# Substitutions at the interface of an antibody Fv and a bacterial acetyltransferase

The starting design was an antibody Fv modelled against a patch of loops on an acetyltransferase from Xanthomonas campestris pv. translucens. All structures and binding outcomes described here are computational estimates, and none has been measured.

Target sequence: MVGAGAIIGAHCDIAYNAWIGTAAVLEHGAKIGASAWIDAGVFVGAQAVIGSHATLGRRVDIAAGVRVGKRCTVDVRGCYRSDIAVGTHHLATLRTPVVIIDG

Starting design: VH: EVQLQQSGADLVKPGASVKLSCTASGFSLTNLIIHWVKQRPEQGLEWIGRIQAIIDRIKYDPKFQGKATITTDTSSNTAYLQLSSLTSEDTAVYYCASYTVKNNPITTYWGQGTSVTVSS VL: DIQMTQSPASLSASVGETVTITCRASGNLYNVLAWYQQKQGKSPQLLVYSASNLADGVPSRFSGSGSGTQYSLKINSLQPEDFGSYYCQHYSYRSWTFGGGTKLEIK

Computed backbone of the complex, before any changes:
């Protein structure tokens, strides 16, 4: 599925069961792996490759040619200009530490 | 058929402001990224900035930061370019333009251009 | 922040000649490059997109080539209607960059 106002460039390849969020932009030639989740307002640069089951958080920007490995979670808003290894998690910066009670 | 219709020519005094319009027809503005381009007489094309209308996502070329303000009104399907503190260097033709991928290949749309003349 | 250098800035040629215009970018464009023709007083008209794909209605005497940071527009067997200005453009949805332009004149 493709969210409202999403823009998909020429020659993009969007694999099975991928989710493209509202207002996300896939630049020309971007490749989106199976079951990847592209949140609202994400930019995926020209010929960038998003691995299967990767999750890109709101307004994340993947530069042209960058490869995001399978099963990555990229939740910190910013521009990513270097490849992201398989299984990497860039989670939002934690606020002041709190005691986590197991639940 | 998508068309971008721009407002008419404008003659303005130095120091004033002008607001140019670009109305889309045949396509909802919320599905477009509208770019603005400046062309001075006998000169090349300069990118001013763009707006992704659905979420008001705006970017300017640094040369136009503070000079240009890009906005939209989705109810009228219109994008605007406001130019402030006009000088003779702002005398130019201004275009709005967009790219879409509809029926692959790429489809481009350029407005007819709006001539702005800043007279001394 | 891609910068584009287009050459030559002006070019004189006769009908029937073949000319080549080049565009060099400061970084890899991943073939997201277009060529435009602009006649005096008119909006730019798309000739080539994705570096080498001819736009609809453009004569086959036009061809684009290149990859990475270097791209070319070739015009074979120039016709009278080909004289005018030409621009390369990196056309990302984020931002656009134009080459400085090439004015093609009758020799």
């Amino acid at each position: 599925m493709v969210g409202a106002g999403a823009i998909i460039g020429a020659h993009c390849d969007i694999a099975y069961n991928a989710w493209i969020g509202t207002a996300a932009v896939l630049e020309h030639g971007a490749k989106i792996g199976a079951s990847a989740w592209i949140d609202a307002g994400v930019f995926v640069g020209a010929q960038a490759v998003i691995g299967s089951h990767a999750t890109l958080g709101r307004r994340v920007d993947i530069a042209a040619g960058v490869r995001v490995g399978k099963r990555c979670t990229v939740d910190v808003r910013g521009c990513y200009r270097s490849d992201i290894a398989v299984g990497t998690h860039h989670l939002a910066t934690l606020r002041t530490p709190v005691v986590i009670i197991d639940g | 058929e998508v068309q971008l219709q721009q407002s008419g020519a404008d003659l303005v005094k130095p120091g004033a402001s002008v607001k140019l319009s670009c109305t889309a027809s045949g396509f909802s503005l919320t599905n477009l990224i509208i770019h603005w381009v400046k062309q001075r007489p006998e000169q090349g094309l300069e990118w001013i900035g763009r707006i992704q209308a659905i979420i008001d996502r705006i970017k300017y070329d640094p040369k136009f930061q503070g000079k240009a303000t890009i906005t939209t009104d989705t109810s009228s399907n219109t994008a605007y370019l406001q130019l402030s503190s006009l000088t003779s260097e702002d005398t130019a033709v201004y275009y709005c333009a967009s790219y879409t991928v509809k029926n692959n290949p790429i489809t481009t749309y350029w407005g007819q251009g709006t001539s702005v003349t800043v007279s001394s | 922040d891609i910068q584009m250098t287009q050459s030559p800035a002006s070019l004189s040629a006769s009908v029937g000649e073949t000319v080549t215009i080049t565009c060099r970018a400061s970084g890899n464009l991943y073939n997201v490059l277009a060529w435009y023709q602009q006649k005096q007083g008119k909006s730019p008209q798309l000739l080539v997109y994705s570096a080498s794909n001819l736009a609809d209605g453009v004569p086959s005497r036009f061809s684009g080539s290149g990859s990475g940071t270097q791209y070319s527009l070739k015009i074979n067997s120039l016709q009278p209607e080909d004289f005018g200005s030409y621009y390369c453009q990196h056309y990302s949805y984020r931002s656009w960059t134009f080459g400085g332009g090439t004015k093609l004149e009758i020799k």

Numbering is sequential along each chain, and antibody residues are labelled heavy or light. The heavy chain's CDR-H2 gathered around target Ala23, while CDR-H3 lay over target Gly9, Ala10 and His28. On the light chain, CDR-L1 reached target Gln47, and CDR-L3 ran past target Glu27 and His28 towards Phe43 and Asp61. Each round modified the working design, the highest-ranked sequence so far, and was judged against it.

## Round 1: heavy R57E / light S92L

Heavy Arg57 hydrogen-bonded to the backbone of target Ala23 and Gly41 and rested against Phe43, while light Ser92 bonded to target Glu27. Replacing both gave a far poorer predicted binder, which could not be placed reliably on the target. Glutamate cannot donate arginine's hydrogen bonds, nor leucine serine's, so either substitution could have been responsible.

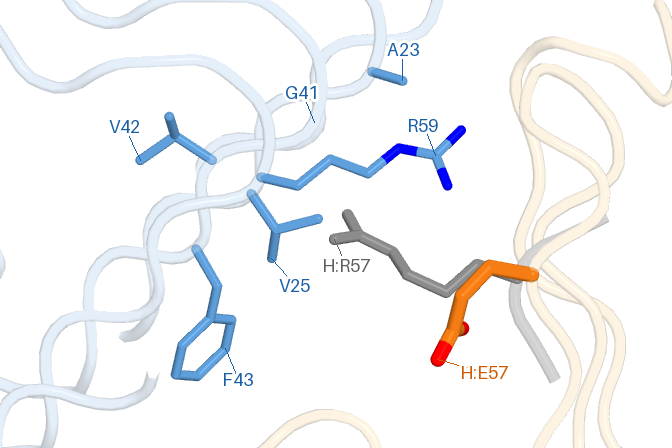
Heavy R57E near target Ala23, Gly41, Phe43 and Arg59, with the old side chain gray, the new one orange and the target's residues blue. Only one of the repeated predictions is pictured each time, with dashes for its possible hydrogen bonds; a bond that most other predictions lack is treated as absent in the text.

## Round 2: light Y30L

Light Tyr30 lay against target Gln47, Ala64 and Gly65, and its backbone bonded to Gln47. Computed binding went down with leucine. The backbone bond survived, but contact with Gly65 disappeared, as did the bond from light Ser92 to target Glu27. A broad ring probably covered this surface better than a shorter, branched side chain.

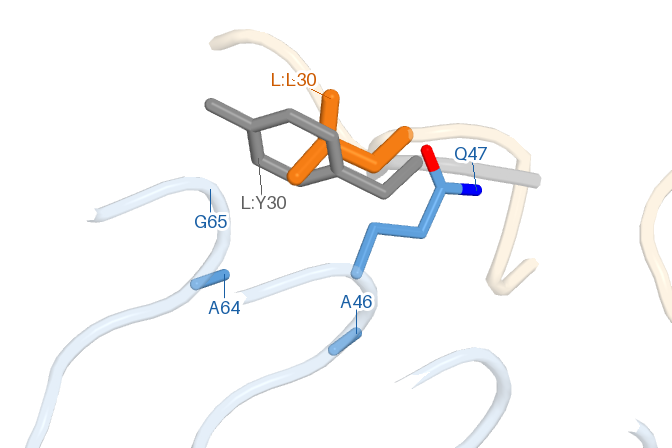
Light Y30L beside target Ala46, Gln47, Ala64 and Gly65.

## Round 3: heavy T30S / light R94Y

Heavy Thr30 only grazed target Gly5, whereas light Arg94 formed salt bridges with target Glu27 and Asp61, bonded to the Ile62 backbone and leaned on Phe43. The variant ranked far lower, and no dependable complex emerged. Removing a positive charge from between acidic residues seemed the likelier cause, although the substitutions were not separated.

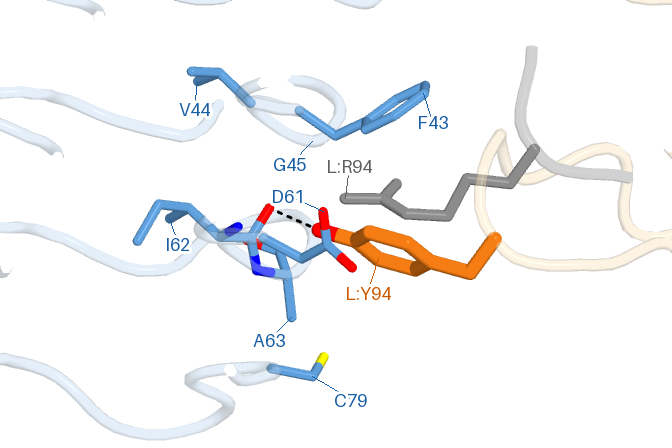
Light R94Y among target Phe43, Asp61 and Ile62.

## Round 4: heavy V101N/N104Q

In CDR-H3, heavy Val101 covered target Gly9 and Ala10, and heavy Asn104 brushed Ala10 and His11. The pair of substitutions was predicted to be harmful. Yet heavy Asn101 kept valine's contacts and added a bond to the target Ile8 backbone, while heavy Gln104 settled against Ala10. The new bond may not have repaid the cost of stripping water from an amide.

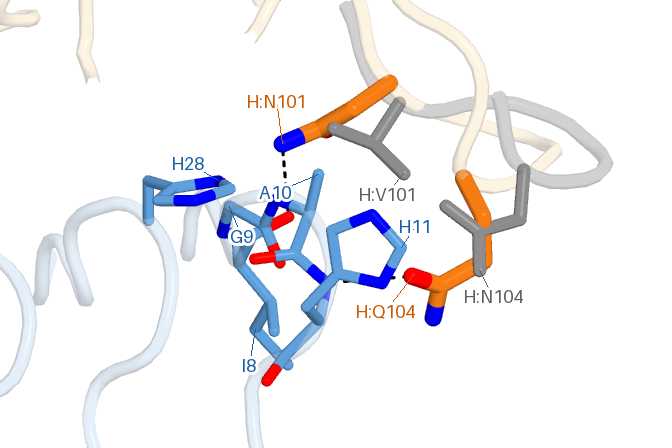
Heavy V101N/N104Q alongside target Ile8, Gly9, Ala10 and His11.

## Round 5: heavy I33K

Heavy Ile33, in CDR-H1, made a hydrophobic contact with target Ile7. With lysine there, the Fv was predicted to bind far more weakly, and its position on the target became uncertain. Burying a charge against a nonpolar side chain was the probable penalty.

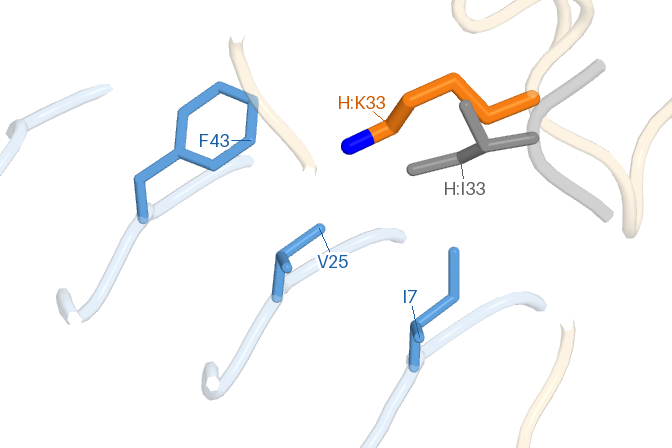
Heavy I33K facing target Ile7, Val25 and Phe43.

## Round 6: light Y93F

Light Tyr93 sat among target Ile7, Gly9, Val25, Glu27 and His28, with its backbone bonded to Glu27. Phenylalanine made a better predicted binder and entered the working design. It kept all those contacts, although light Arg94 lost its salt bridge to target Glu27 and heavy Ile106 lost touch with target Ala10. Shedding a hydroxyl may have suited the partly nonpolar site in this sequence, but the contacts themselves did not explain the gain.

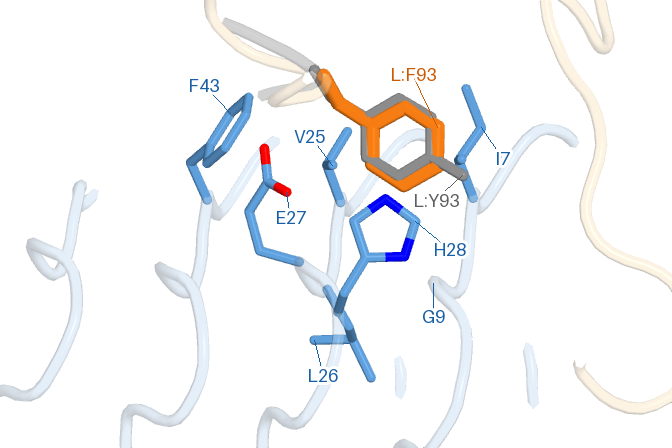
Light Y93F surrounded by target Ile7, Gly9, Val25, Glu27 and His28.

## Round 7: heavy Q52N/R57L

Heavy Gln52 touched target Ile7 and bonded to the Ala23 backbone; heavy Arg57 bonded to the backbone at both Ala23 and Gly41. Computed binding fell sharply, leaving no trustworthy arrangement to inspect. Asparagine may have been too short, and leucine's side chain cannot form hydrogen bonds. As in round 1, the loss of arginine was suspect but was not tested alone.

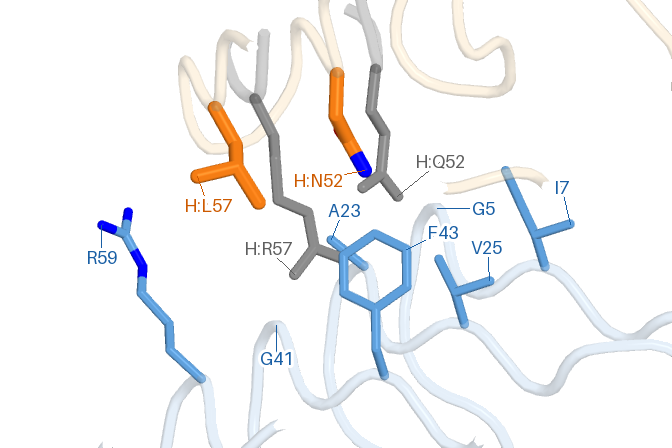
Heavy Q52N/R57L near target Ile7, Ala23 and Gly41.

## Round 8: heavy V101I

Heavy Val101, resting on target Gly9 and Ala10, was enlarged by one carbon. The resulting design ranked lower. Isoleucine touched the same residues and light Arg94 regained its salt bridge to target Glu27, but heavy Tyr99 lost a hydrogen bond to target His28. Taken with round 4, this suggested a close fit that suited a small nonpolar side chain.

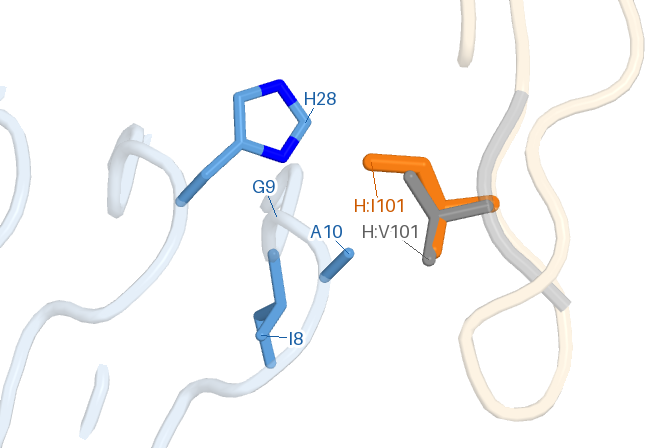
Heavy V101I with target Ile8, Gly9, Ala10 and His28.

## Round 9: light Y30D/Y91K

Light Tyr30 spanned target Ala46, Gln47, Ala64 and Gly65, and light Tyr91 lay against target His28. Exchanging both rings for charged groups was predicted to be very harmful, and no reliable placement was found. Lost aromatic packing and the burial of charge were both plausible causes, with the share of each position unknown.

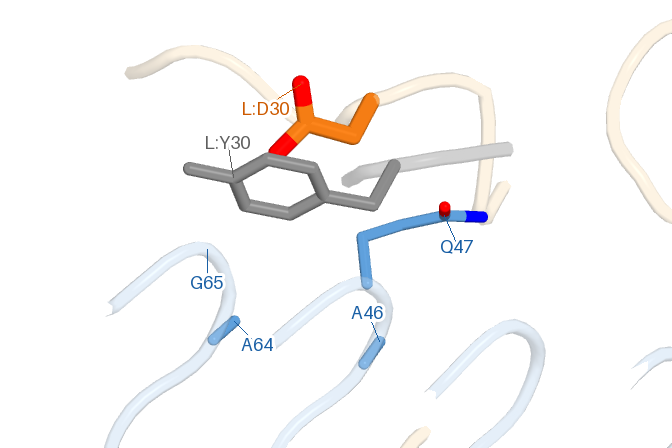
Light Y30D next to target Ala46, Gln47, Ala64 and Gly65.

## Round 10: heavy Y99S / light R94I

Heavy Tyr99 both contacted and hydrogen-bonded to target His28, while light Arg94 paired with target Asp61 and lay along Phe43. This variant was a much poorer predicted binder, with no settled binding mode. Its resemblance to round 3 pointed towards the arginine, since isoleucine, like tyrosine, offers no charge to Asp61.

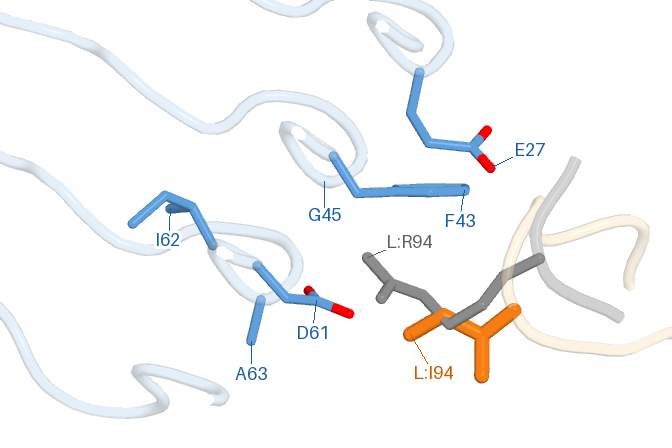
Light R94I, laid onto the earlier design's pose, near target Glu27, Phe43 and Asp61.

## Round 11: heavy I54M / light Y91H

Heavy Ile54 contacted target Ala23, and light Tyr91 contacted target His28. Computed binding went up, and both substitutions were carried forward. Heavy Met54 reached target Ala4 and Gly5 as well as Ala23, and light His91 added a hydrogen bond to His28, although light Tyr30 lost contact with target Ala46. Methionine's flexible reach, histidine's polar ring or both could have supplied the gain.

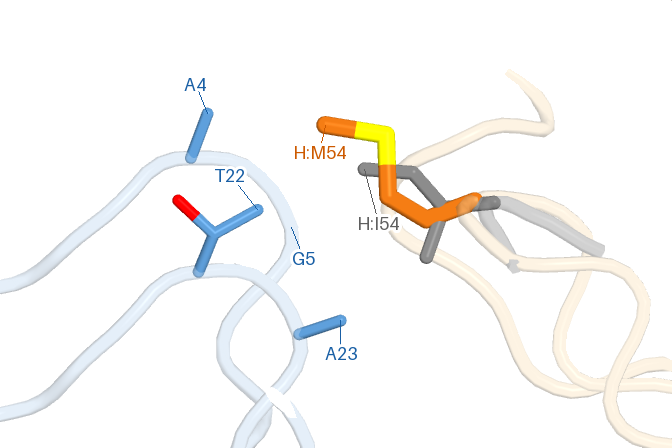
Heavy I54M beside target Ala4, Gly5, Thr22 and Ala23.

## Round 12: heavy D56G/Y99D

Heavy Asp56 had no lasting contact with the target, whereas heavy Tyr99 was bonded to target His28. The substitutions were predicted to be harmless but brought no advantage, and were not kept. Neither new residue engaged the target consistently, and heavy Val101 lost target Ala10. The tyrosine therefore appeared dispensable, at least with light His91 present, which strengthened the case against light R94I in round 10.

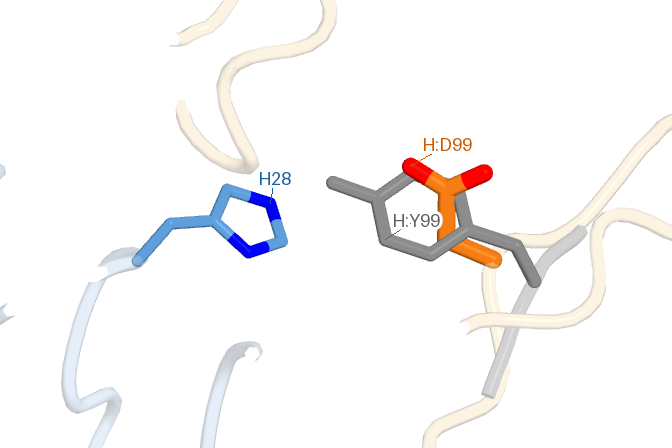
Heavy Y99D and target His28.

## Round 13: heavy A53P

Heavy Ala53 lay within CDR-H2 but did not engage the target. Proline left computed binding about the same, so the working design was unchanged. The new residue also stayed clear of the target, and the loop apparently tolerated its more restricted backbone.

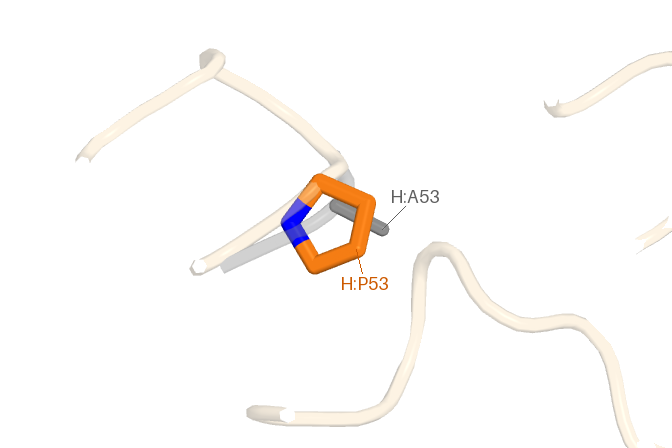
Heavy A53P, with no target residue near enough to be drawn.

## Round 14: light H91Y/F93Y

Light His91, bonded to target His28, and light Phe93, seated among target Ile7, Val25 and their neighbours, were both returned to tyrosine. The reverted Fv was predicted to bind more weakly. Light Tyr93 reproduced phenylalanine's contacts, while light Tyr91 still touched His28 but made no hydrogen bond. That loss offered a possible explanation, although the comparison supported only the histidine and phenylalanine as a pair.

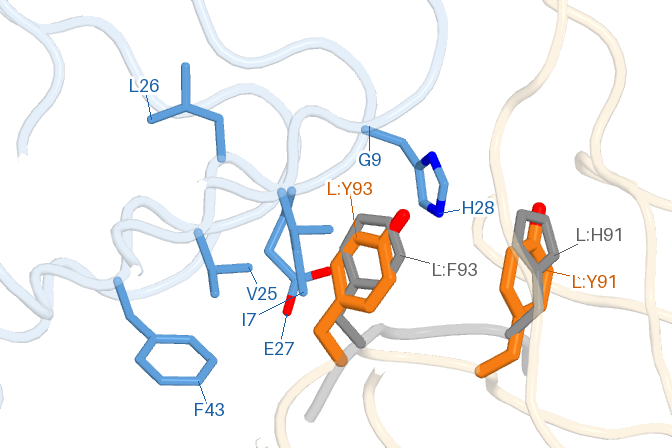
Light H91Y/F93Y among target Ile7, Val25, Glu27 and His28.

## Round 15: light N31F/V32A

In CDR-L1, light Asn31 skimmed target Gln47 and light Val32 pressed against target His28. The double substitution ranked lower. Phenylalanine gained no appreciable contact, alanine scarcely reached His28, and the backbone bond from light Tyr30 to Gln47 was lost. Thinner packing around His28 or a shift in the loop could have accounted for the decline.

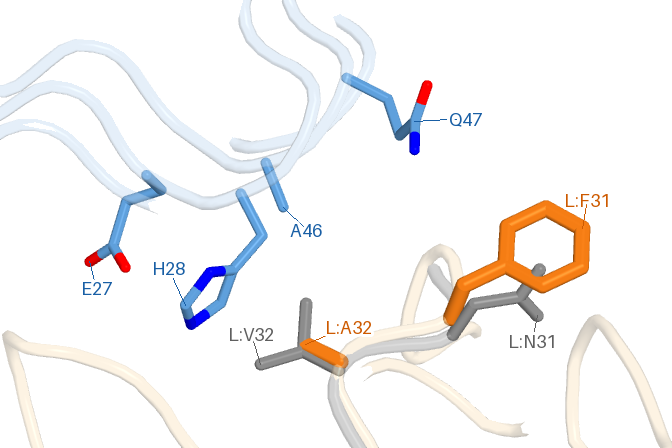
Light N31F/V32A near target Glu27, His28, Ala46 and Gln47.

## Round 16: heavy A53P/P105K

Neither heavy Ala53 nor heavy Pro105, in CDR-H3, made persistent contact with the target. The variant was predicted to bind more tightly and became the working design. The new residues made no stable contact either, but light Phe93 now reached target Phe43. Because A53P alone had been neutral, the gain probably required P105K, by itself or in combination. An indirect effect on loop shape was possible, though the contacts did not establish one.

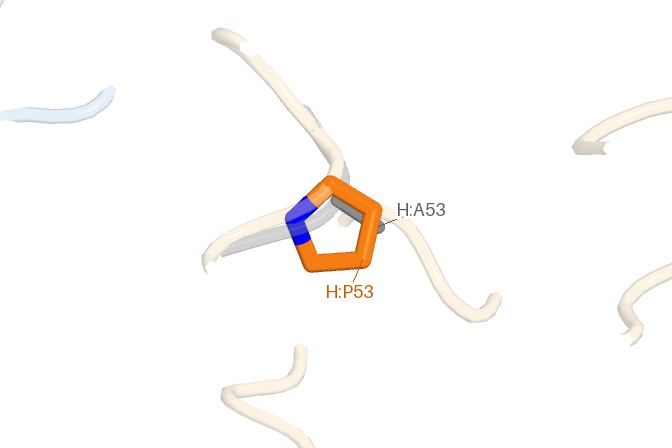
Heavy A53P, with no target residue within drawing range.

## Round 17: light F93Y

Light Phe93, now touching target Phe43 as well as Ile7, Gly9, Val25, Glu27 and His28, regained its hydroxyl. The ranking was essentially unchanged, and phenylalanine was retained. Tyrosine made the same contacts, including the backbone bond to Glu27. The preference seen in round 6 thus seemed to depend on the surrounding sequence, and did not reflect a general intolerance of the hydroxyl.

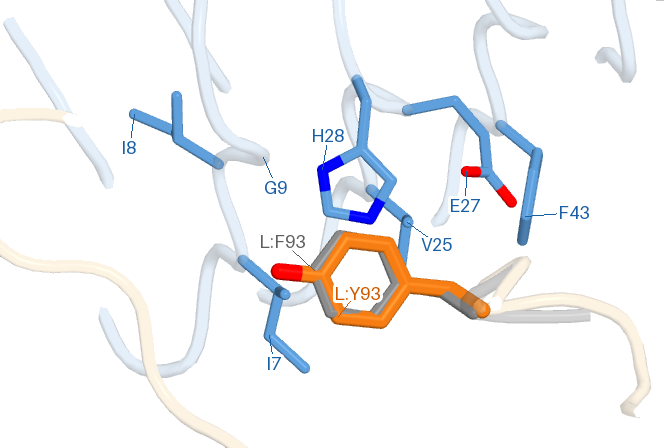
Light F93Y amid target Ile7, Val25, Glu27, His28 and Phe43.

## Round 18: heavy I33T/I106V

Heavy Ile33 rested on target Ile7, and heavy Ile106 made only glancing contact with target His28. Shortening both produced a poorer predicted binder. Valine remained marginal, while threonine hardly reached Ile7. Elsewhere, light Arg94 lost its bond to the target Ile62 backbone and heavy Arg57 picked up target Gly103. Weaker hydrophobic packing on Ile7 was the likeliest cause, in keeping with round 5, though I33T was not isolated.

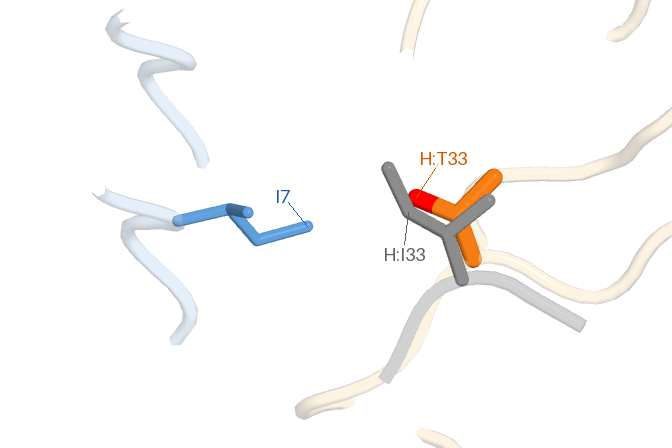
Heavy I33T opposite target Ile7.

## The final design and the preferences of the target

The best design was that of round 16, carrying heavy A53P/I54M/P105K and light Y91H/Y93F. It ranked far higher than the starting design, and its interface was predicted with confidence.

Final design: VH: EVQLQQSGADLVKPGASVKLSCTASGFSLTNLIIHWVKQRPEQGLEWIGRIQPMIDRIKYDPKFQGKATITTDTSSNTAYLQLSSLTSEDTAVYYCASYTVKNNKITTYWGQGTSVTVSS VL: DIQMTQSPASLSASVGETVTITCRASGNLYNVLAWYQQKQGKSPQLLVYSASNLADGVPSRFSGSGSGTQYSLKINSLQPEDFGSYYCQHHSFRSWTFGGGTKLEIK

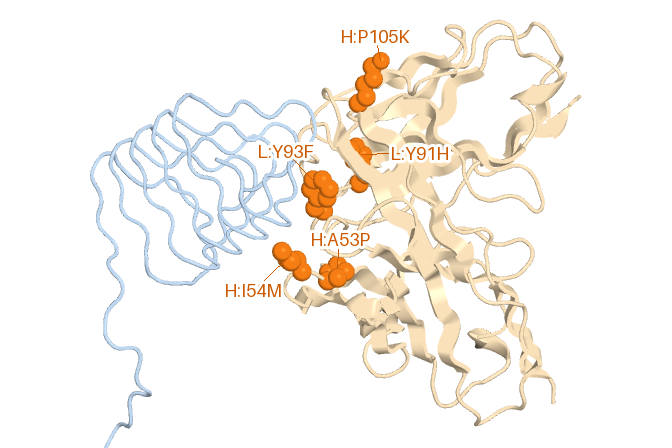
The whole final complex, with the target pale blue, the binder pale orange and the side chains that differ from the start as orange spheres.

On the light chain, the predictions favored an aromatic ring at position 93, seated among target Ile7, Val25 and Phe43; phenylalanine and tyrosine served about equally in the final sequence. Beside it, light Arg94 supplied a positive charge for target Asp61, and light Ser92 a hydrogen bond to Glu27. Light Tyr30 provided a broad ring over target Gln47, Ala64 and Gly65, while light Val32 and His91 flanked target His28. The hydrogen bond from light His91 was absent in the final model, so its importance remained uncertain.

On the heavy chain, the predictions favored nonpolar side chains of fitting size: Ile33 against target Ile7 and Val101 over target Gly9 and Ala10. Heavy Met54 covered target Ala4, Gly5 and Ala23, although its benefit was seen only alongside light His91. The long hydrogen-bond donors heavy Gln52 and Arg57 appeared to suit the target backbone around Ala23 and Gly41, despite the nearby positive charge of target Arg59. Heavy positions 53, 56 and 99 tolerated change, and heavy Lys105 seemed to help without a direct contact.

The predictions argued against placing a charge beside target Ile7, enlarging heavy Val101, or trimming the side chains at light position 30 and, less certainly, light 32 and heavy 33. Every variant lacking heavy Arg57 or light Arg94 ranked far lower, and although each carried a second substitution, the computed evidence favored keeping both arginines.